Target, a death domain-containing protein from Mytilus: MSIPDDILDCIPSDEIVDRLAPLIGKIVFQLGIELGLSVEDLESIKEKWDRDLTAQNKEVLFTWRKDRTVKPTIRVLEQAFVNIGKGARCLKEVLKDVDPNTLKAVEIVTDRIRENKDRIIQDIQTSQILDHMMTNLVISVDDRRRIEQHAGQDDQNKALLDIVIKMREPAYSVFVDGLRLSDWNVPLYKVRLQKNYLKVITDIQHDSIVDHLITRDVVSVDDGKKIESGKTPQEKNRTLMDMLLRKNEQGFNEFLKALQKDSIYADLADQIEKTEVTSTDMATLYKCLK

Starting design, an 89-residue minibinder: SKEKREKLKKELEEILDDESLSDFEKLEKLLKVMRKYFTAFTDLDDAIELKKEAKKAIKKAAKSPEQKLPMAFMARAQYGPGFARFLFN

This is the structural model for those sequences.
Amino acid sequence: MSIPDDILDCIPSDEIVDRLAPLIGKIVFQLGIELGLSVEDLESIKEKWDRDLTAQNKEVLFTWRKDRTVKPTIRVLEQAFVNIGKGARCLKEVLKDVDPNTLKAVEIVTDRIRENKDRIIQDIQTSQILDHMMTNLVISVDDRRRIEQHAGQDDQNKALLDIVIKMREPAYSVFVDGLRLSDWNVPLYKVRLQKNYLKVITDIQHDSIVDHLITRDVVSVDDGKKIESGKTPQEKNRTLMDMLLRKNEQGFNEFLKALQKDSIYADLADQIEKTEVTSTDMATLYKCLK
Amino acid sequence: SKEKREKLKKELEEILDDESLSDFEKLEKLLKVMRKYFTAFTDLDDAIELKKEAKKAIKKAAKSPEQKLPMAFMARAQYGPGFARFLFN
Repeated sequence: MSIPDDILDCIPSDEIVDRLAPLIGKIVFQLGIELGLSVEDLESIKEKWDRDLTAQNKEVLFTWRKDRTVKPTIRVLEQAFVNIGKGARCLKEVLKDVDPNTLKAVEIVTDRIRENKDRIIQDIQTSQILDHMMTNLVISVDDRRRIEQHAGQDDQNKALLDIVIKMREPAYSVFVDGLRLSDWNVPLYKVRLQKNYLKVITDIQHDSIVDHLITRDVVSVDDGKKIESGKTPQEKNRTLMDMLLRKNEQGFNEFLKALQKDSIYADLADQIEKTEVTSTDMATLYKCLK
Repeated sequence: SKEKREKLKKELEEILDDESLSDFEKLEKLLKVMRKYFTAFTDLDDAIELKKEAKKAIKKAAKSPEQKLPMAFMARAQYGPGFARFLFN
């Protein structure tokens, strides 16, 4: 009778919204208010989808789900139905065949994209993702041209993510599959750096390391000034470490070379380089990049 | 509907005009009536009218900021943050 907790804690998918919307009926505005939508939101939805209750209900649910001030879980949605006196029968009917592991997987990837947009933009191979999306007919030739008009991969990835965020199924699922097929992984060096974060900020003296990184054009002279502005050695080291985590693999390699120049840091450099990276570490890092 | 709007106005006025009720009793009864009609209305225009009538009634009943805060807290505690935000925003 009750909805399992592992489903209740998930965000409803597009498929769940699409199947639920026709079952809600005339209570669309009470539901929207219970979910926290403003009167302005509801007026706009009514004007956009005049006399189409299903479309209005879809838009109420999509608007609620897009707002992440409170996590938009099925538990919140169930409580809203109970509060307006409808009960959760239509929600239970839609959910009876839902696999919670599928919902969790999509939620993890979506949260990672939303919370780590800048870092993901740097790591995505744009052309591979676009080829996959073209093959699966979820973007147009005109969409691809708009993306590819941008000069750099970062700007192309920004344009791609802006389109994907506005798209609905199946485009979002195709994009996620494209990430998997492109051999996209969290860079191993970032995991290695982050697992050693506390030891690095505690054990290093930044001076010669920063000098090496400036010499190798990994950090600018202005970056060096930001590092020196720290009040304590640990604050200086945190600033350096946070910069390295935003750089690339070449920056990581030069950091290791800087450590390897000094026999005092030889063990630390070896520890970082040999840090084991497991699939659990990769999944945890995506959650921690919040 | 128009009939429900008129009943809403009448029930709110009856509570406001009832000299046997304390200030707190008025606020509690007003909130209960507002919730009753919120769940009964199915049209956004009715809900907007409810909000307008609620603001008038709250202003008449809670002449000081100290009385508005307890009513907003009651609405949130009894009927959830969405309904409280609807009435008090």

The site is mostly helical. Binder F38, L44, I48 and F86 cover a patch around target F29, Q30, I33 and V39, while binder R35 and D43 form salt bridges with target E34 and K46, respectively. All structures and effects on binding here are a prediction model's computed calls, not measurements. Each round makes one swap in the working design, the best variant so far.

## Round 1: D45->N

D45->N, in binder helix 3, is predicted to be neutral. The aspartate only grazes target K46 and the asparagine has no lasting partner, so this charge seems dispensable. The starting design stays in place.

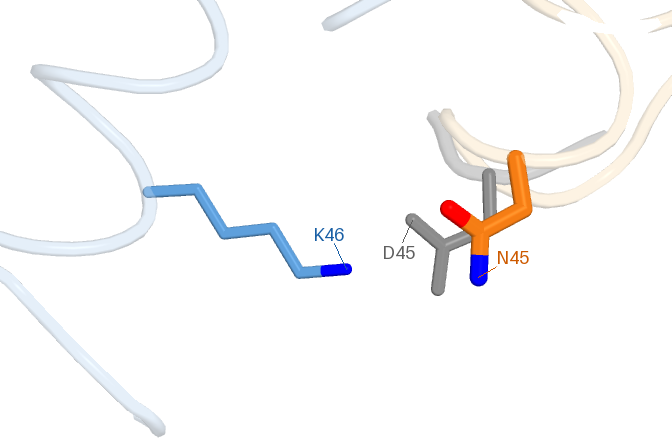
D45->N near target K46, with the old side chain gray, the new one orange and target residues blue. The close-ups each come from a single predicted structure, whose polar contacts are dashed; the text follows the consensus of the predictions, so the two can differ.

## Round 2: R76->Q

The calculation favors R76->Q in helix 4, and it enters the working design. The arginine has no stable contact, whereas glutamine hydrogen-bonds to target D281 and T284, and the pose shifts. The shorter, neutral amide probably fits this polar spot better.

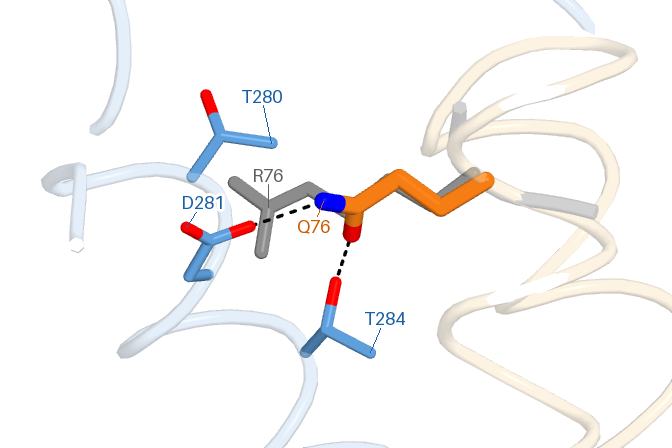
R76->Q with target T280, D281 and T284, the old binder overlaid on the new pose.

## Round 3: T42->S

T42->S, in the loop after helix 2, is predicted to be neutral and is not kept. Threonine brushes target K26 and Q30, and serine brushes target F29 instead. With such marginal contacts, the methyl group appears to add little.

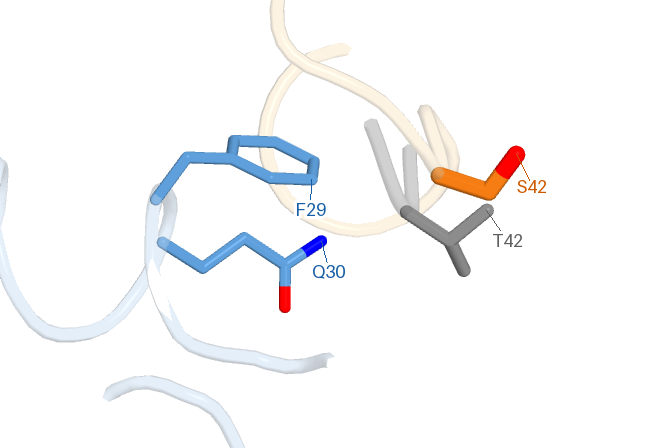
T42->S beside target F29 and Q30.

## Round 4: F38->R

F38->R in helix 2 is predicted to be strongly deleterious. The phenylalanine lies against target Q30 and I33, and its backbone hydrogen-bonds to Q30. With arginine the binder cannot be placed reliably, plausibly because a flexible, charged chain is poor cover for this partly nonpolar surface.

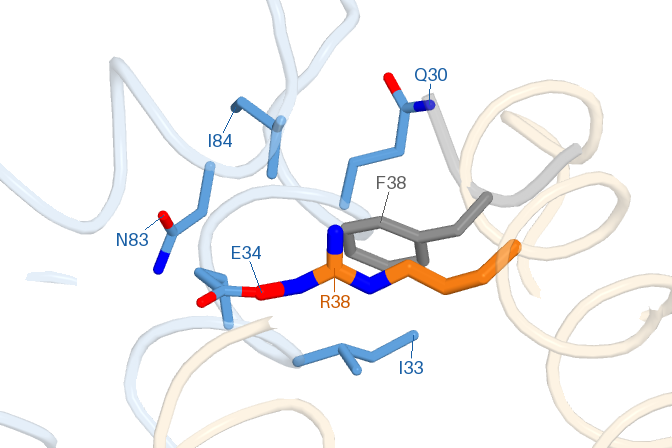
F38->R among target Q30, I33, E34, N83 and I84.

## Round 5: F83->V

With F83->V in helix 5, the binder is predicted to bind worse. The ring only skims target I33, yet valine leaves the docking uncertain. That light contact hardly explains the loss; the ring may support the binder's own fold.

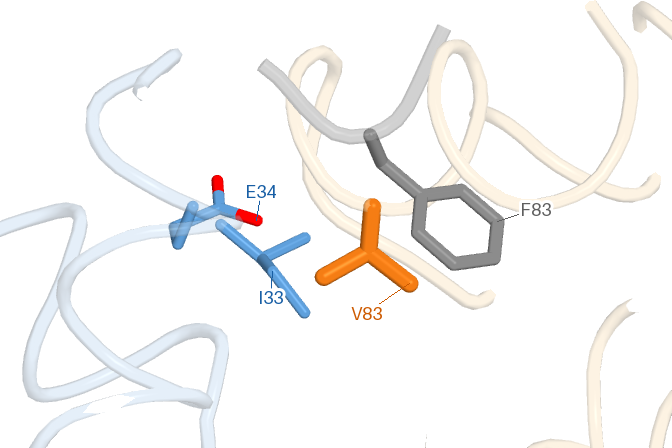
F83->V near target I33 and E34.

## Round 6: R85->K

The calculation is indifferent to R85->K in helix 5, so arginine stays. Both residues hydrogen-bond to the backbone of target G36 and rest against target K287. Lysine adds packing with G36 but brings its positive charge close to K287, effects that may cancel.

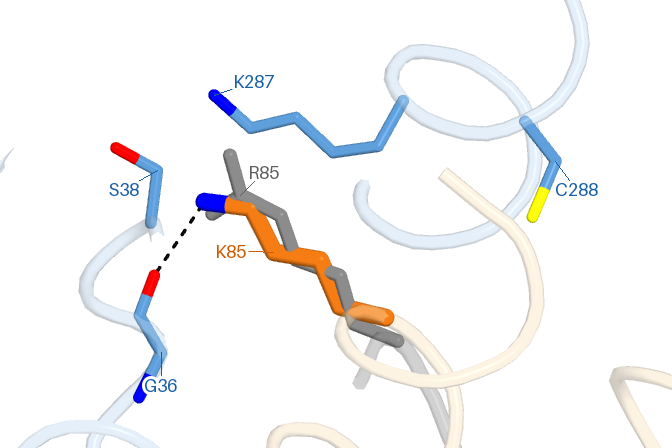
R85->K with target G36, S38, K287 and C288.

## Round 7: L44->A

L44->A in helix 3 is predicted to be neutral and is set aside. Leucine contacts target F29, L42 and E43, while alanine reaches only F29. Either the lost packing matters little, or a new contact between binder D23 and target I201 offsets it.

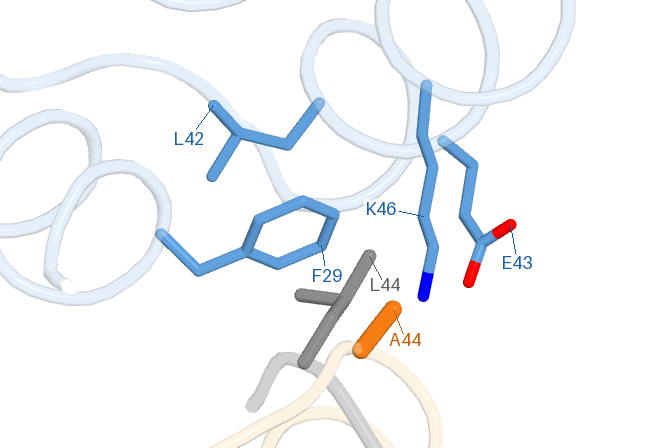
L44->A facing target F29, L42, E43 and K46.

## Round 8: A72->T

A72->T in helix 4 is disfavored by the calculation. Alanine just reaches target T284; threonine holds no consistent contact, and the pose moves. A larger, beta-branched residue may fit poorly at this point in the helix.

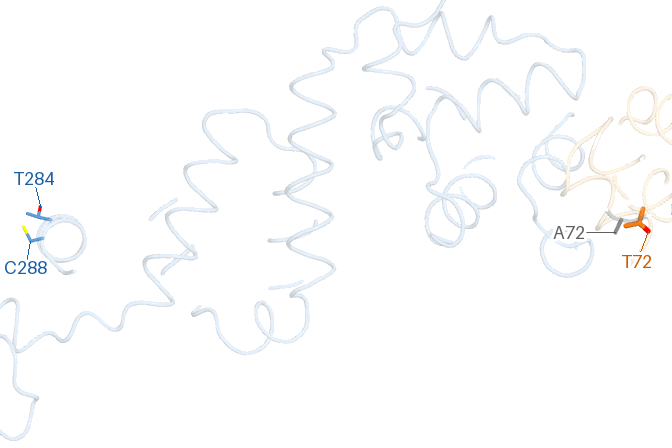
A72->T near target T284 and C288.

## Round 9: P70->V

The helix 4 swap P70->V gives a variant predicted to bind far worse. Proline nestles against target Q194 and Y197, and with valine no dependable pose emerges. Proline's rigid ring may set the local backbone shape as well as supplying contact.

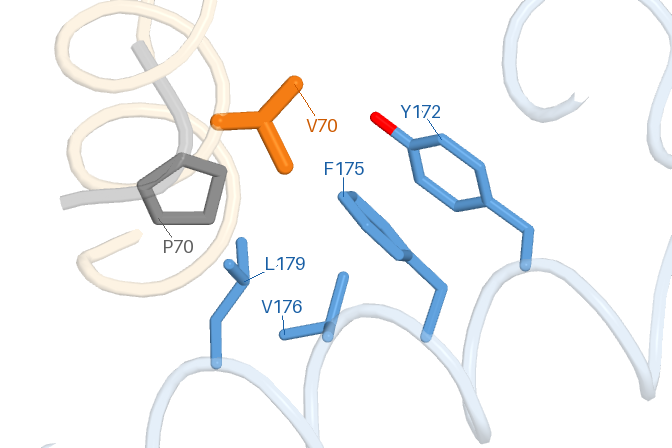
P70->V with target Y172, F175, V176 and L179, the old binder overlaid on the new pose.

## Round 10: T39->I

T39->I in helix 2 leaves predicted binding about the same and is not adopted. Either residue touches target I84 and hydrogen-bonds through its backbone to target Q30. That bond needs no side-chain hydroxyl, which probably explains the tolerance.

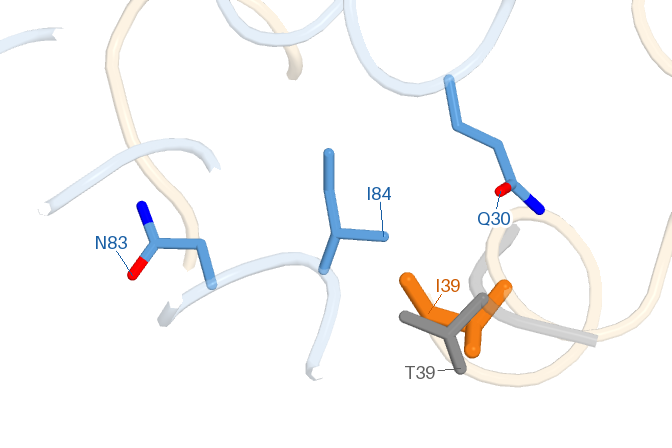
T39->I beside target Q30, N83 and I84.

## Round 11: A47->L

A47->L in helix 3 is predicted to be strongly beneficial and joins the working design. Alanine scarcely reaches target I33, whereas leucine sits against both F29 and I33, apparently filling a hydrophobic gap. Elsewhere, binder F38 gains contact with target E34, and binder D23 with target I201 and Q234.

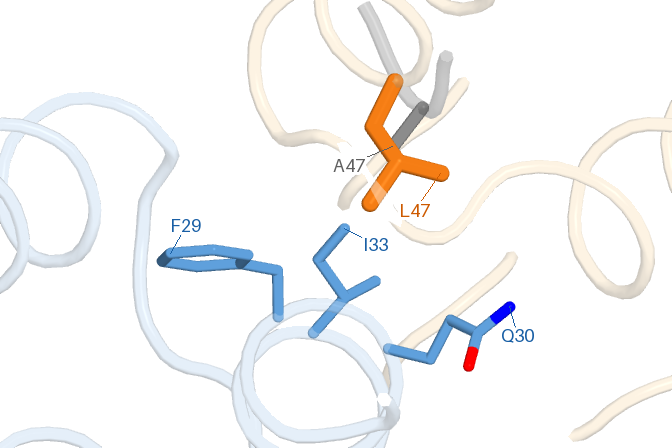
A47->L with target F29, Q30 and I33.

## Round 12: R85->W

R85->W in helix 5 is favored by the calculation and carried forward. In the current pose, arginine contacts target A283 and hydrogen-bonds to T284 and the T280 backbone. Tryptophan gives up the T280 bond but keeps the rest and extends over target G36 and K287. Its broad ring likely helps by adding surface without placing a charge beside that lysine. Binder F73 also settles against target T284 and L285.

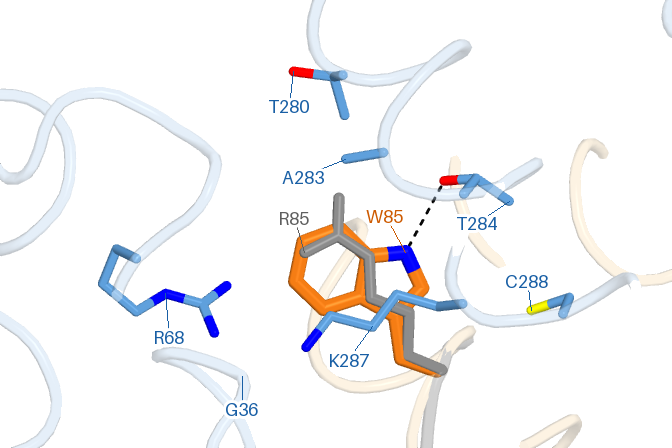
R85->W among target G36, T280, A283, T284 and K287.

## Round 13: R35->T

R35->T in helix 2 is predicted to be deleterious. Arginine forms a salt bridge with target E34 and a hydrogen bond to the backbone of target N83. Threonine, short and uncharged, makes neither. New hydrogen bonding from binder Y79 to target N83 apparently fails to compensate.

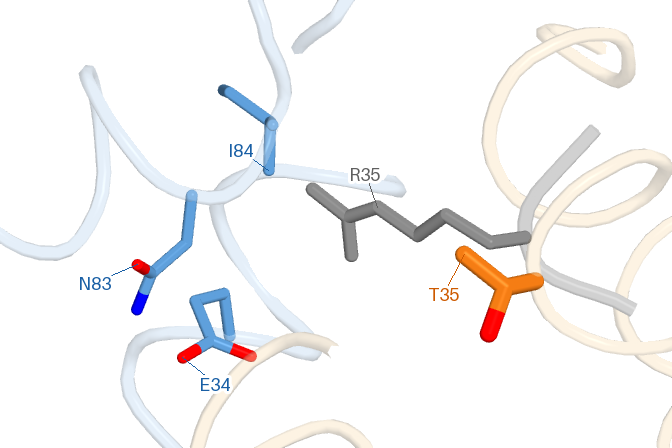
R35->T near target E34, N83 and I84.

## Round 14: F86->V

The calculation strongly disfavors F86->V in helix 5. Phenylalanine spans target I33 and V39, but valine retains only I33, suggesting that this patch needs a side chain with more reach. Binder D23 also loses its hold on target I201 and Q234.

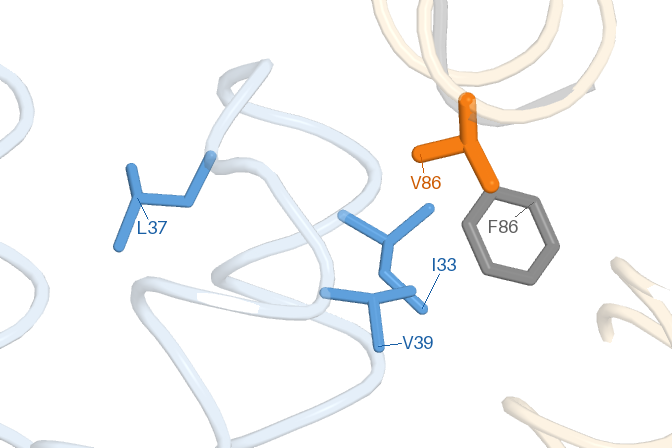
F86->V facing target I33, L37 and V39.

## Round 15: A72->H

With A72->H in helix 4, the design is predicted to bind worse. Histidine presses against target T284, which alanine only grazes, but binder D23 parts from target Q234 and binder E66 from target L245. As with threonine, extra bulk here seems to disturb the wider fit.

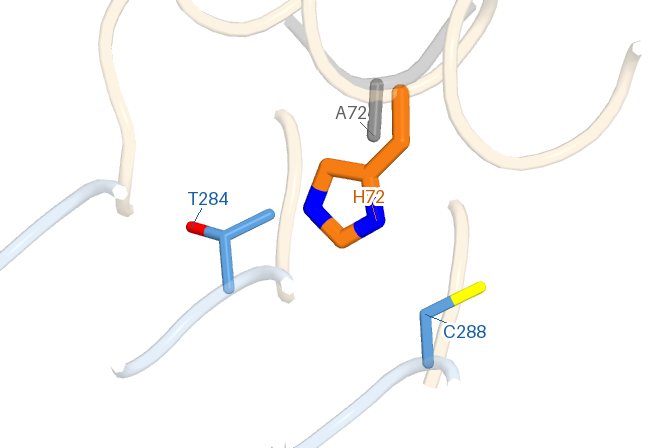
A72->H beside target T284 and C288.

## Round 16: P70->Y

P70->Y in helix 4 is predicted to be deleterious. Tyrosine keeps proline's contact with target Y197, adds L198 and makes a backbone hydrogen bond to Q194. However, binder D23 loses target I201 and Q234. Both replacements at this position fall short, consistent with a need for proline's shape.

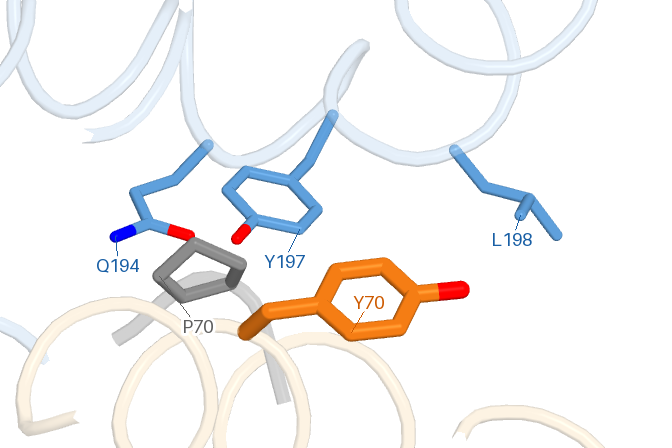
P70->Y with target Q194, Y197 and L198.

## Round 17: F83->L

F83->L in helix 5 is disfavored by the calculation. A glancing contact moves from target I33 to E34, and binder R35 loses its salt bridge to E34. The hydrogen bond from binder K68 to the target C288 backbone also goes. Together with the valine result, this suggests that the ring helps position other interface residues.

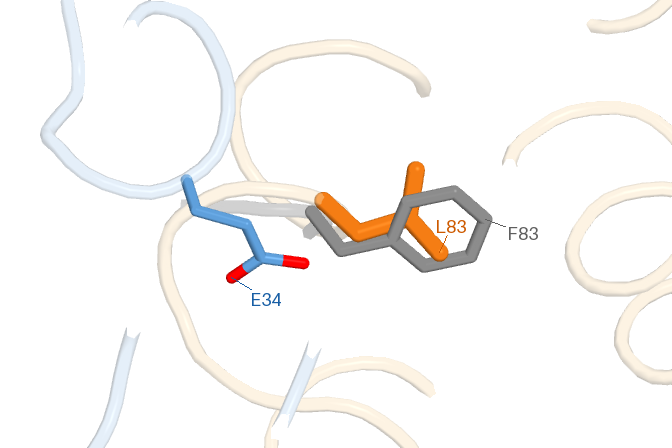
F83->L near target E34.

## Final design and target preferences

The best design overall carries R76->Q, A47->L and R85->W, and is predicted to bind far better than the start: SKEKREKLKKELEEILDDESLSDFEKLEKLLKVMRKYFTAFTDLDDLIELKKEAKKAIKKAAKSPEQKLPMAFMAQAQYGPGFAWFLFN

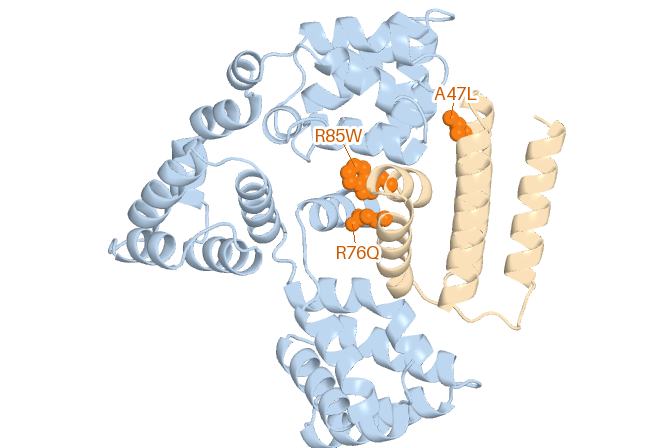
The final complex, with the target pale blue, the binder pale orange and side chains that differ from the start as orange spheres.

The predictions favor large hydrophobic side chains over target F29, I33 and V39, supplied by binder F38, L47 and F86, with binder R35 pairing with target E34 alongside. Along the target helix from D281 to K287, they favor uncharged hydrogen-bonding residues: glutamine at binder position 76 and a broad tryptophan at 85.

They also favor keeping binder P70 against target Q194 and Y197, a small residue at binder 72 and an aromatic ring at 83, although the last two make little direct contact. Binder positions 39, 42, 44 and 45 tolerate the swaps tried. The changes to avoid, by these calculations, are adding charge at 38, shrinking 35, 83 or 86, enlarging 72 and replacing the proline at 70.